# Side-chain changes in a minibinder against a DUF3307 domain-containing protein

Target, a DUF3307 domain-containing protein from candidate phyla bacteria: MNLFISMVLGHFVADYLFQTKQMALGKGRQTSKGWSYCLAHCVIYMLTVALFSCRFDPMFLALVFASHFFIDRWSLAETWLKMIGGRTLEGAYESKEKYREFDIAFSAIVYTVADNTLHLLLLWLIVRFI

Starting binder: GKTLSIKEVFKLNEAFKKAVAELAKEDDDPEGGKELLDYLNESSAQAIVIAYLIFKGLLSEEDKKDLKEAFDEIYKDDDSEDKKFYKKLLDQ

A model of the two together, with the target as the first chain:
Amino acid sequence: MNLFISMVLGHFVADYLFQTKQMALGKGRQTSKGWSYCLAHCVIYMLTVALFSCRFDPMFLALVFASHFFIDRWSLAETWLKMIGGRTLEGAYESKEKYREFDIAFSAIVYTVADNTLHLLLLWLIVRFI
Amino acid sequence: GKTLSIKEVFKLNEAFKKAVAELAKEDDDPEGGKELLDYLNESSAQAIVIAYLIFKGLLSEEDKKDLKEAFDEIYKDDDSEDKKFYKKLLDQ
């Protein structure tokens, strides 16, 4: 089994089949509850990726955990989109444009794709590093 | 570096669950603490079942045994229909 493909399967299982709305919304907040939600989600993410990869060395586990933790804790996909002047949900929500509702929907798609792109890029880099 | 067994990884997960329970007491939010523990138990158990079903032909007998033992530890005090269903899947 290709290691990266197994990691990608684990990524989607953990982020989309296990992650609840409460966990997804809570893990980025700058509160003790936000930290707890993010840690819990990232432990499950690490476990799932490790099981799908059949790989349990401490360096692999640490890299998978850290790569996901920082992106989720501080919403780095959103930060990246803001820095390059890309689409953001905030900008679309505040828009007065005629097709505002379409812009909101498309911004959510862009964020989702950007977030997954960042996660998968870091998983790919982990494969290259180890 | 030395690799961890599946048994060792799930022992670390049990230690993390204990830490979450202590944080919940300090956070003065017992419903939040229960929610986190339920998420950790449910998701860990589901990850075990899914990985077992997908990869059982590739897993060693030791790995299969470790997964079943980890599942039993997670659900040791649970007698729900969900546990019974998952247990049947692990016996295939």

The site was a largely helical, hydrophobic surface that included target F18, A40, V43, I44, L47, L51 and F52, with K33, Y37 and H41 toward one end. Two binder helices covered it, and the binder's N-terminus met target loop residues F56 and D57. All structures and effects on binding were computed by prediction, not measured.

Each mutant was compared with the baseline, the best design up to that point.

## Q46K

Q46K produced tighter predicted binding than the starting design and was carried forward. Both side chains, in binder helix 2, packed against target F18, while binder F55 lost contact with target M1. Lysine's methylene groups can lie along an aromatic ring, but the contacts did not explain the gain.

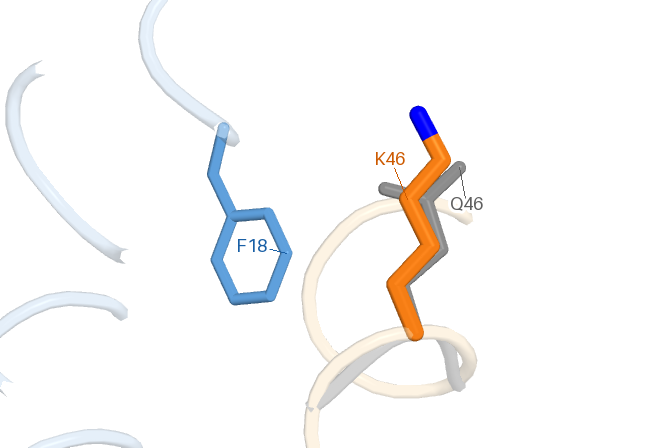
Q46K beside target F18, with the old side chain gray, the new one orange and target residues blue. Only one of the repeated predictions is pictured each time, with dashes for its possible hydrogen bonds; only those that persist from model to model count as bonds in the text.

## F10L/Y39F

Relative to the baseline, F10L/Y39F greatly weakened the predicted association. In binder helix 1, F10 had packed against target L47, which leucine only grazed. In helix 2, F39 stayed against target M23, A40 and I44 but lacked tyrosine's hydrogen bond to H41. Binder E35 also lost its hydrogen bond to target Y37. Either change could have been responsible.

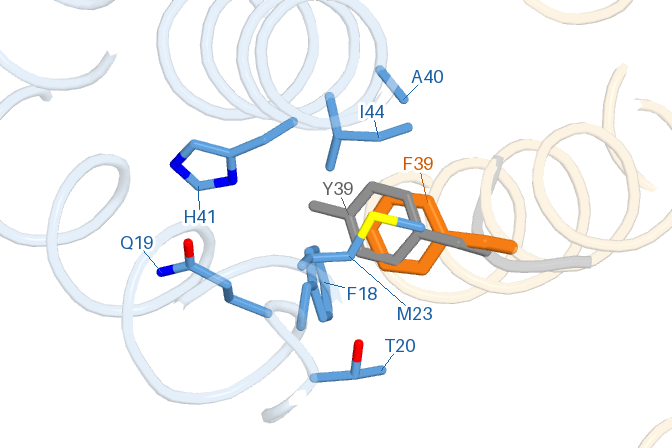
Y39F among target F18, M23, A40, H41 and I44.

## K2F/F16I/Y39T

K2F/F16I/Y39T appeared highly unfavorable to predicted binding. The mutant could not be placed reliably on the target, so its contacts were unknown. Binder K2 had been peripheral, whereas F16 had covered target L39, A40 and V43, and Y39 had sat among target M23, A40, H41 and I44. Removing these aromatic rings was a plausible cause.

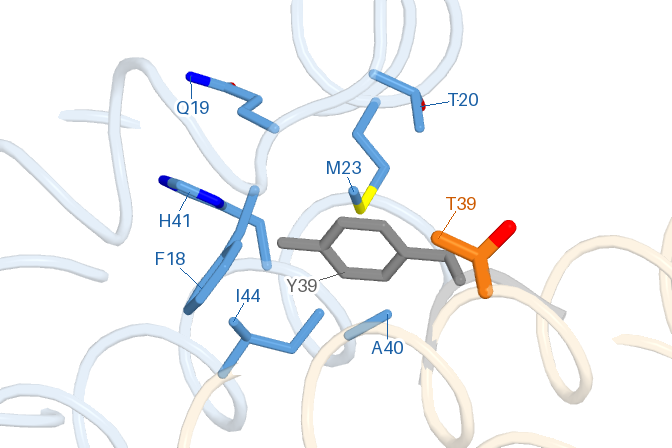
Y39T at the site formed by target M23, A40, H41 and I44.

## L23M/G32L

With L23M/G32L, predicted binding rose, and both changes entered the baseline. Binder position 23, in helix 1, only brushed target S36 before and after. In helix 2, G32 had hardly reached target Y37, but leucine packed against both Y37 and K33. That added nonpolar surface was the likelier explanation, although neither change was tested alone.

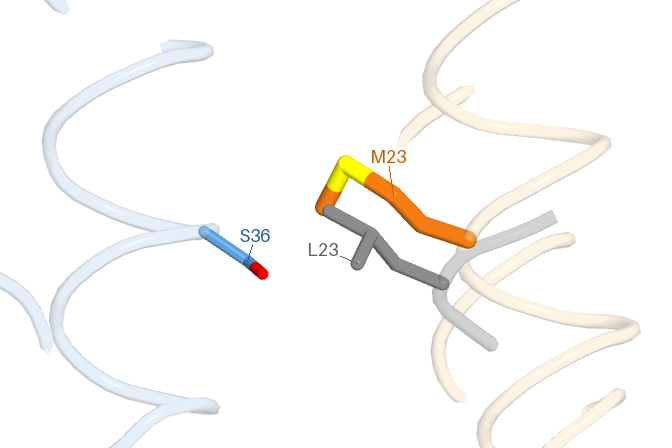
L23M next to target S36.

## T3S

With T3S, predicted binding was essentially unchanged, and the baseline stood. Threonine in the binder's N-terminal loop had packed against target F56, while serine only skimmed F56 and D57. The methyl group apparently contributed little.

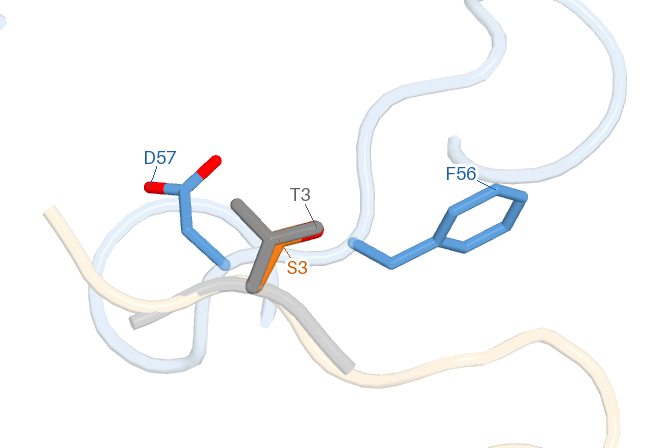
T3S beside target F56 and D57.

## Y39L

Y39L produced far looser predicted binding, and no dependable bound arrangement emerged. This single change isolated the importance of binder Y39, which had contacted target M23, A40 and I44 and hydrogen-bonded to H41. Hydrophobicity alone was evidently insufficient, perhaps because leucine lacks tyrosine's reach, flat ring and hydroxyl.

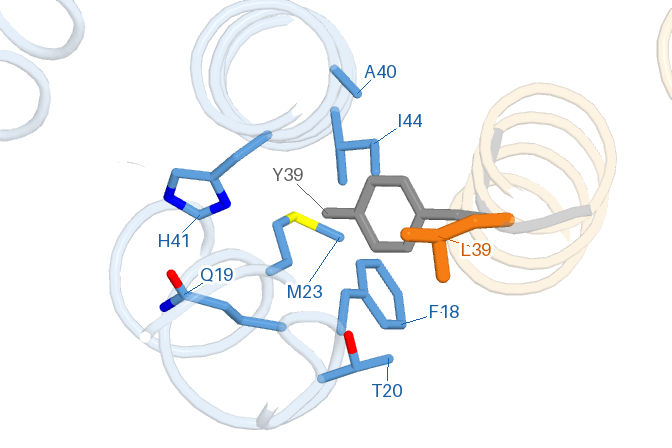
Y39L at the site formed by target M23, A40, H41 and I44.

## L32Y/S44K

Relative to the baseline, L32Y/S44K sharply weakened the modelled association. Binder Y32 kept leucine's contacts with target K33 and Y37 and added a hydrogen bond to S36. Binder K44 packed against target L47, which serine had scarcely reached. However, binder E35 lost its packing with target Y37, and binder L40 with target V43. The larger residues may have displaced helix 2, or the lysine charge may have suited its nonpolar surroundings poorly.

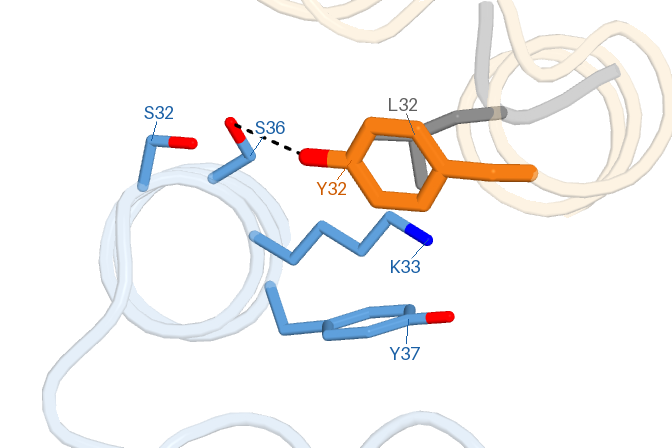
L32Y near target S32, K33, S36 and Y37.

## L59Y

L59Y proved favorable to predicted binding and was retained. Leucine, in the binder loop after helix 2, had made only marginal contact with target C54. Tyrosine packed against C54 and hydrogen-bonded to the backbone of target L51, probably anchoring this end of the interface. Binder T3 also regained a hydrogen bond to the backbone of target D57.

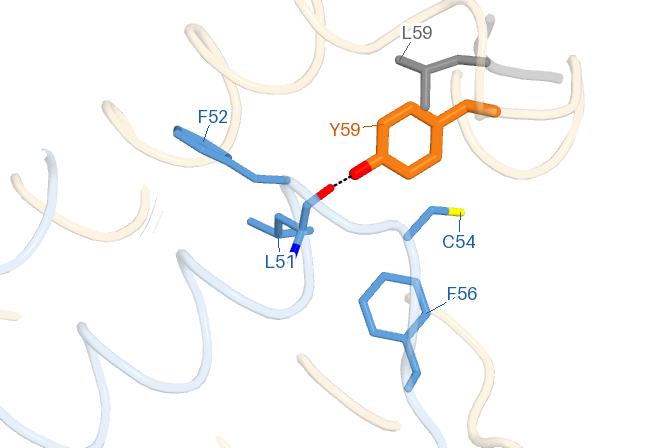
L59Y near target L51, F52, C54 and F56.

## F55N

With F55N, predicted binding was flat, and the change was not adopted. Phenylalanine in binder helix 2 had packed against target M1 and F52. Asparagine instead hydrogen-bonded to the backbone of target L51 and F52 and contacted C54. These polar interactions may have offset the loss of the ring.

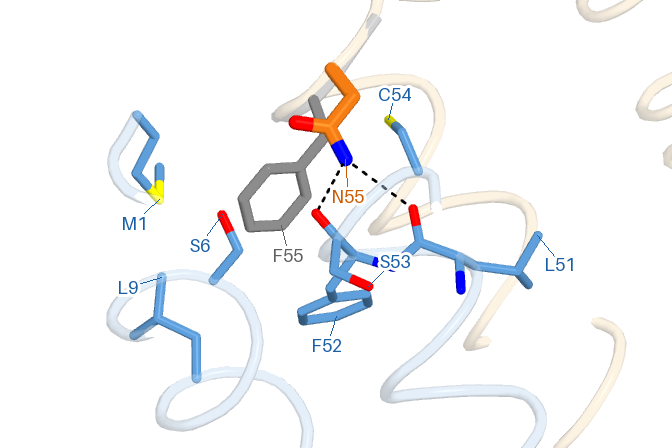
F55N near target M1, L51, F52 and C54.

## I6E/I50P

With I6E/I50P, the association was predicted to weaken greatly. Binder E6 still lay against target F56 but brought a charge to that aromatic contact. Binder P50 kept target F52 and lost F18, and proline probably disturbed helix 2. Binder F10 also came away from target L47 and L51, suggesting a wider disruption that could not be assigned to one change.

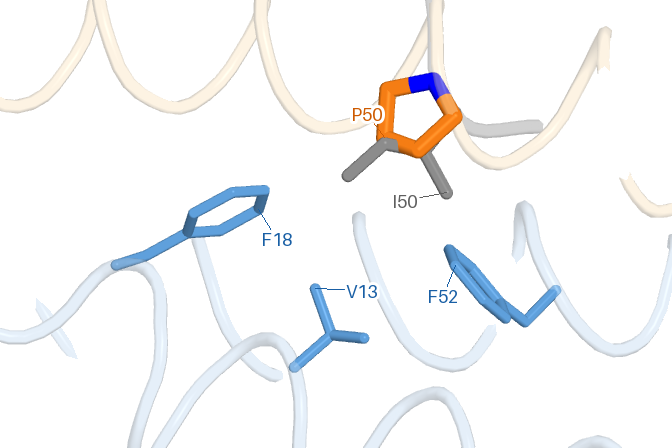
I50P near target V13, F18 and F52.

## F16V/F55S/Y59A

F16V/F55S/Y59A produced much looser predicted binding. Binder V16 still reached target L39 and V43, but neither S55 nor A59 held a consistent target contact. The packing on target M1 and C54 at these positions was lost, along with the hydrogen bond to the L51 backbone. Shortening both residues probably loosened this end, although F16V may also have contributed.

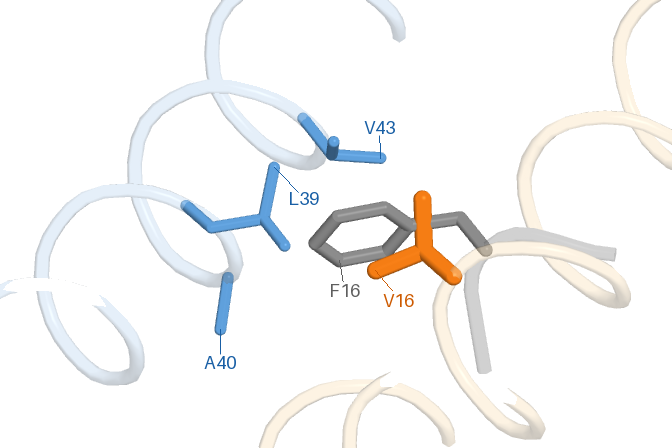
F16V beside target L39, A40 and V43.

## N13H

Relative to the baseline, N13H did not appreciably alter the predicted association and was not kept. Asparagine in binder helix 1 lightly touched target V43 and L47, and histidine extended this only to a glancing contact with I44. Neither polar residue appeared to engage the hydrophobic patch closely.

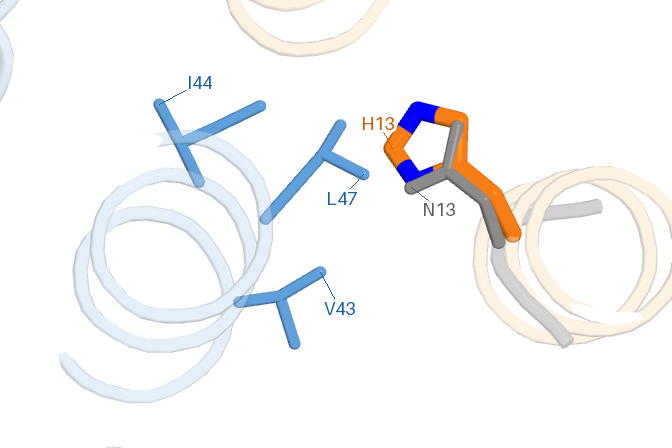
N13H near target V43, I44 and L47.

## L40F/I50L/I54L

L40F/I50L/I54L was favorable to predicted binding and became the baseline. All lay in binder helix 2. F40 kept target A40 and I44 and added V43. L50 preserved the contacts with target F18 and F52, and L54 packed against F52 where isoleucine had lacked a stable contact. Fuller hydrophobic coverage and leucine's helix preference may both have helped, but the individual contributions were unresolved.

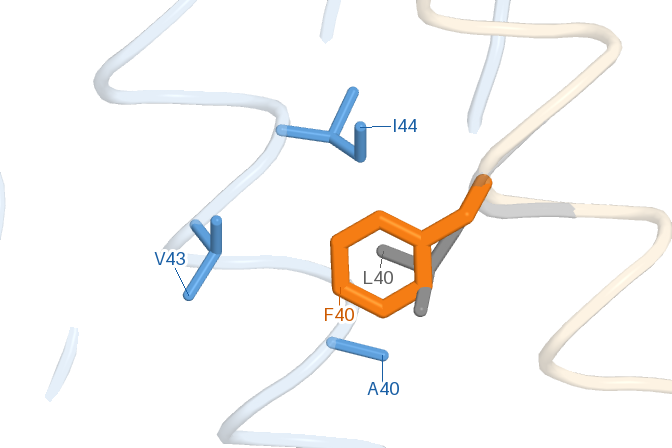
L40F against target A40, V43 and I44.

## M23F/L36V

With M23F/L36V, predicted binding fell. Binder F23 packed against target S32, W35 and S36, more closely than methionine had. However, binder V36 lost leucine's packing against target Y37, and binder E35 lost its packing there too. Reduced coverage of Y37 may have outweighed the new aromatic contact.

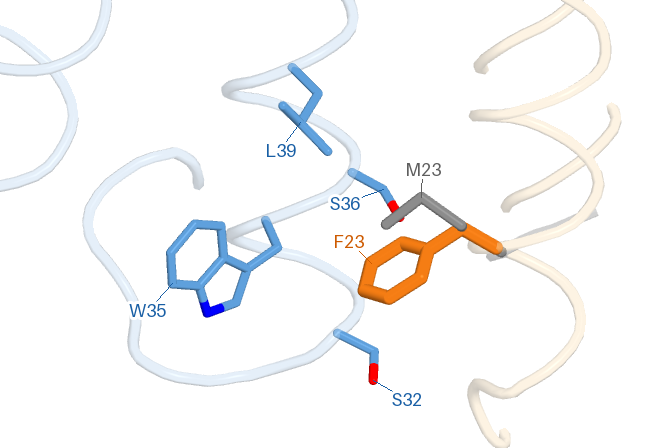
M23F near target S32, W35, S36 and L39.

## M23E/Y39T/F55M

With M23E/Y39T/F55M, the association was expected to weaken. Binder E23 packed against target W35 and S36, and binder M55 added target S6 and L9 to M1 and F52. Binder T39 retained only target M23, giving up F18, A40, H41 and I44. That loss was the likeliest cause, consistent with Y39L, although this mutant still had a modelled bound position.

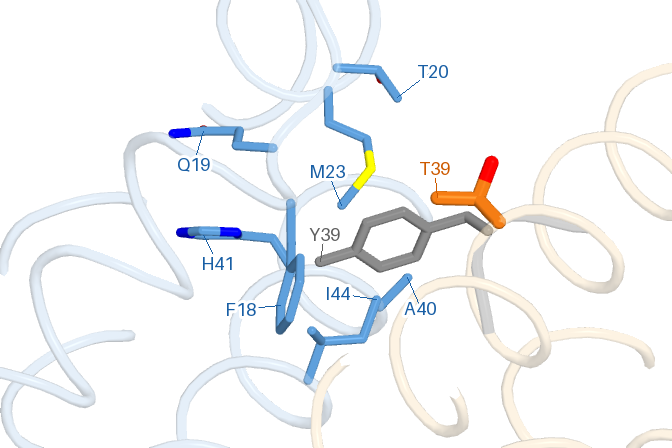
Y39T among target F18, M23, A40, H41 and I44.

## T3V/I48V

T3V/I48V produced roughly equivalent predicted binding and was not carried forward. Binder V3 exchanged threonine's hydrogen bond to the backbone of target D57 for packing against F56. Position 48, in binder helix 2, stayed at the fringe of target L51. Both positions appeared tolerant of these conservative changes.

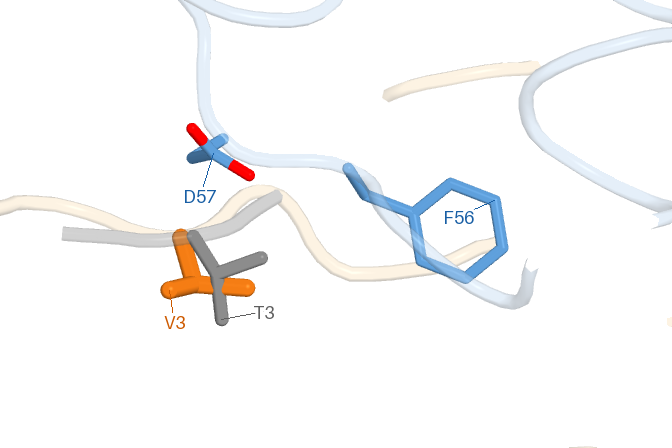
T3V beside target F56 and D57.

## A51M/Y59E

Relative to the baseline, A51M/Y59E greatly weakened the predicted association. Binder M51 contacted target L51 and F52, as alanine had, but its bulk may have crowded binder L50, which lost target F52. Binder E59 kept neither tyrosine's packing against target C54 nor its backbone hydrogen bond. Binder Y39 regained its hydrogen bond to target H41, but this evidently did not compensate.

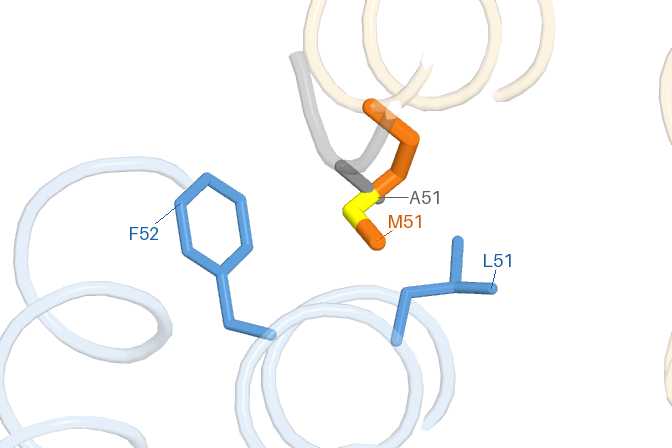
A51M against target L51 and F52.

## Final design

The best design was the one obtained with L40F/I50L/I54L, which also carried Q46K, L23M/G32L and L59Y. Its predicted binding was far better than that of the starting design, and its interface was modelled with confidence.

Final binder: GKTLSIKEVFKLNEAFKKAVAEMAKEDDDPELGKELLDYFNESSAKAIVLAYLLFKGLYSEEDKKDLKEAFDEIYKDDDSEDKKFYKKLLDQ

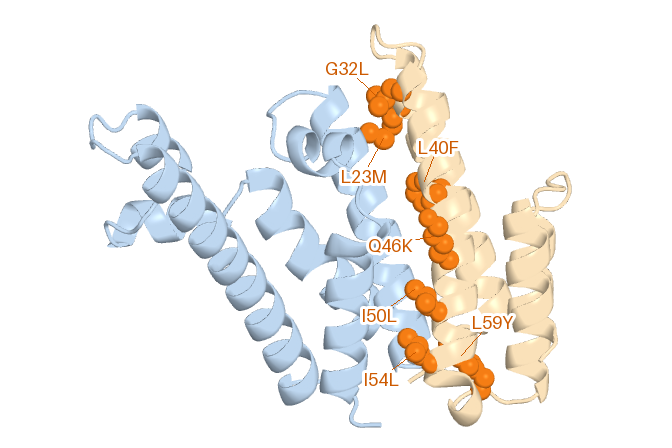
The final complex, with the target pale blue, the binder pale orange and side chains that differ from the start as orange spheres.

## What the predictions favored

The predictions favored broad hydrophobic coverage by binder helix 2, centered on tyrosine at position 39 against target F18, M23, A40, H41 and I44. Every mutant replacing that tyrosine fared worse, although its hydrogen bond to H41 was absent from the final model. A second tyrosine, at binder position 59, was favored for reaching target C54 and the L51 backbone.

Elsewhere in helix 2, the preferred design placed leucines at 32 and 36 against target Y37, phenylalanine at 40 over target V43 and I44, and lysine at 46 beside target F18. Binder L50, A51 and L54 covered target F52. From helix 1, I6, F10 and F16 supplied nonpolar contacts with target F56, L47 and V43, respectively. Support for most of these residues came from combined changes. Binder positions 3, 13, 48 and 55 tolerated some substitution.

The predictions argued against replacing either tyrosine. With less certainty, they disfavored proline within helix 2, new charges at binder positions 6 and 44, smaller residues at 10, 16 and 36, and extra bulk at 32 or 51. New contacts did not reliably improve predicted binding when existing packing was lost.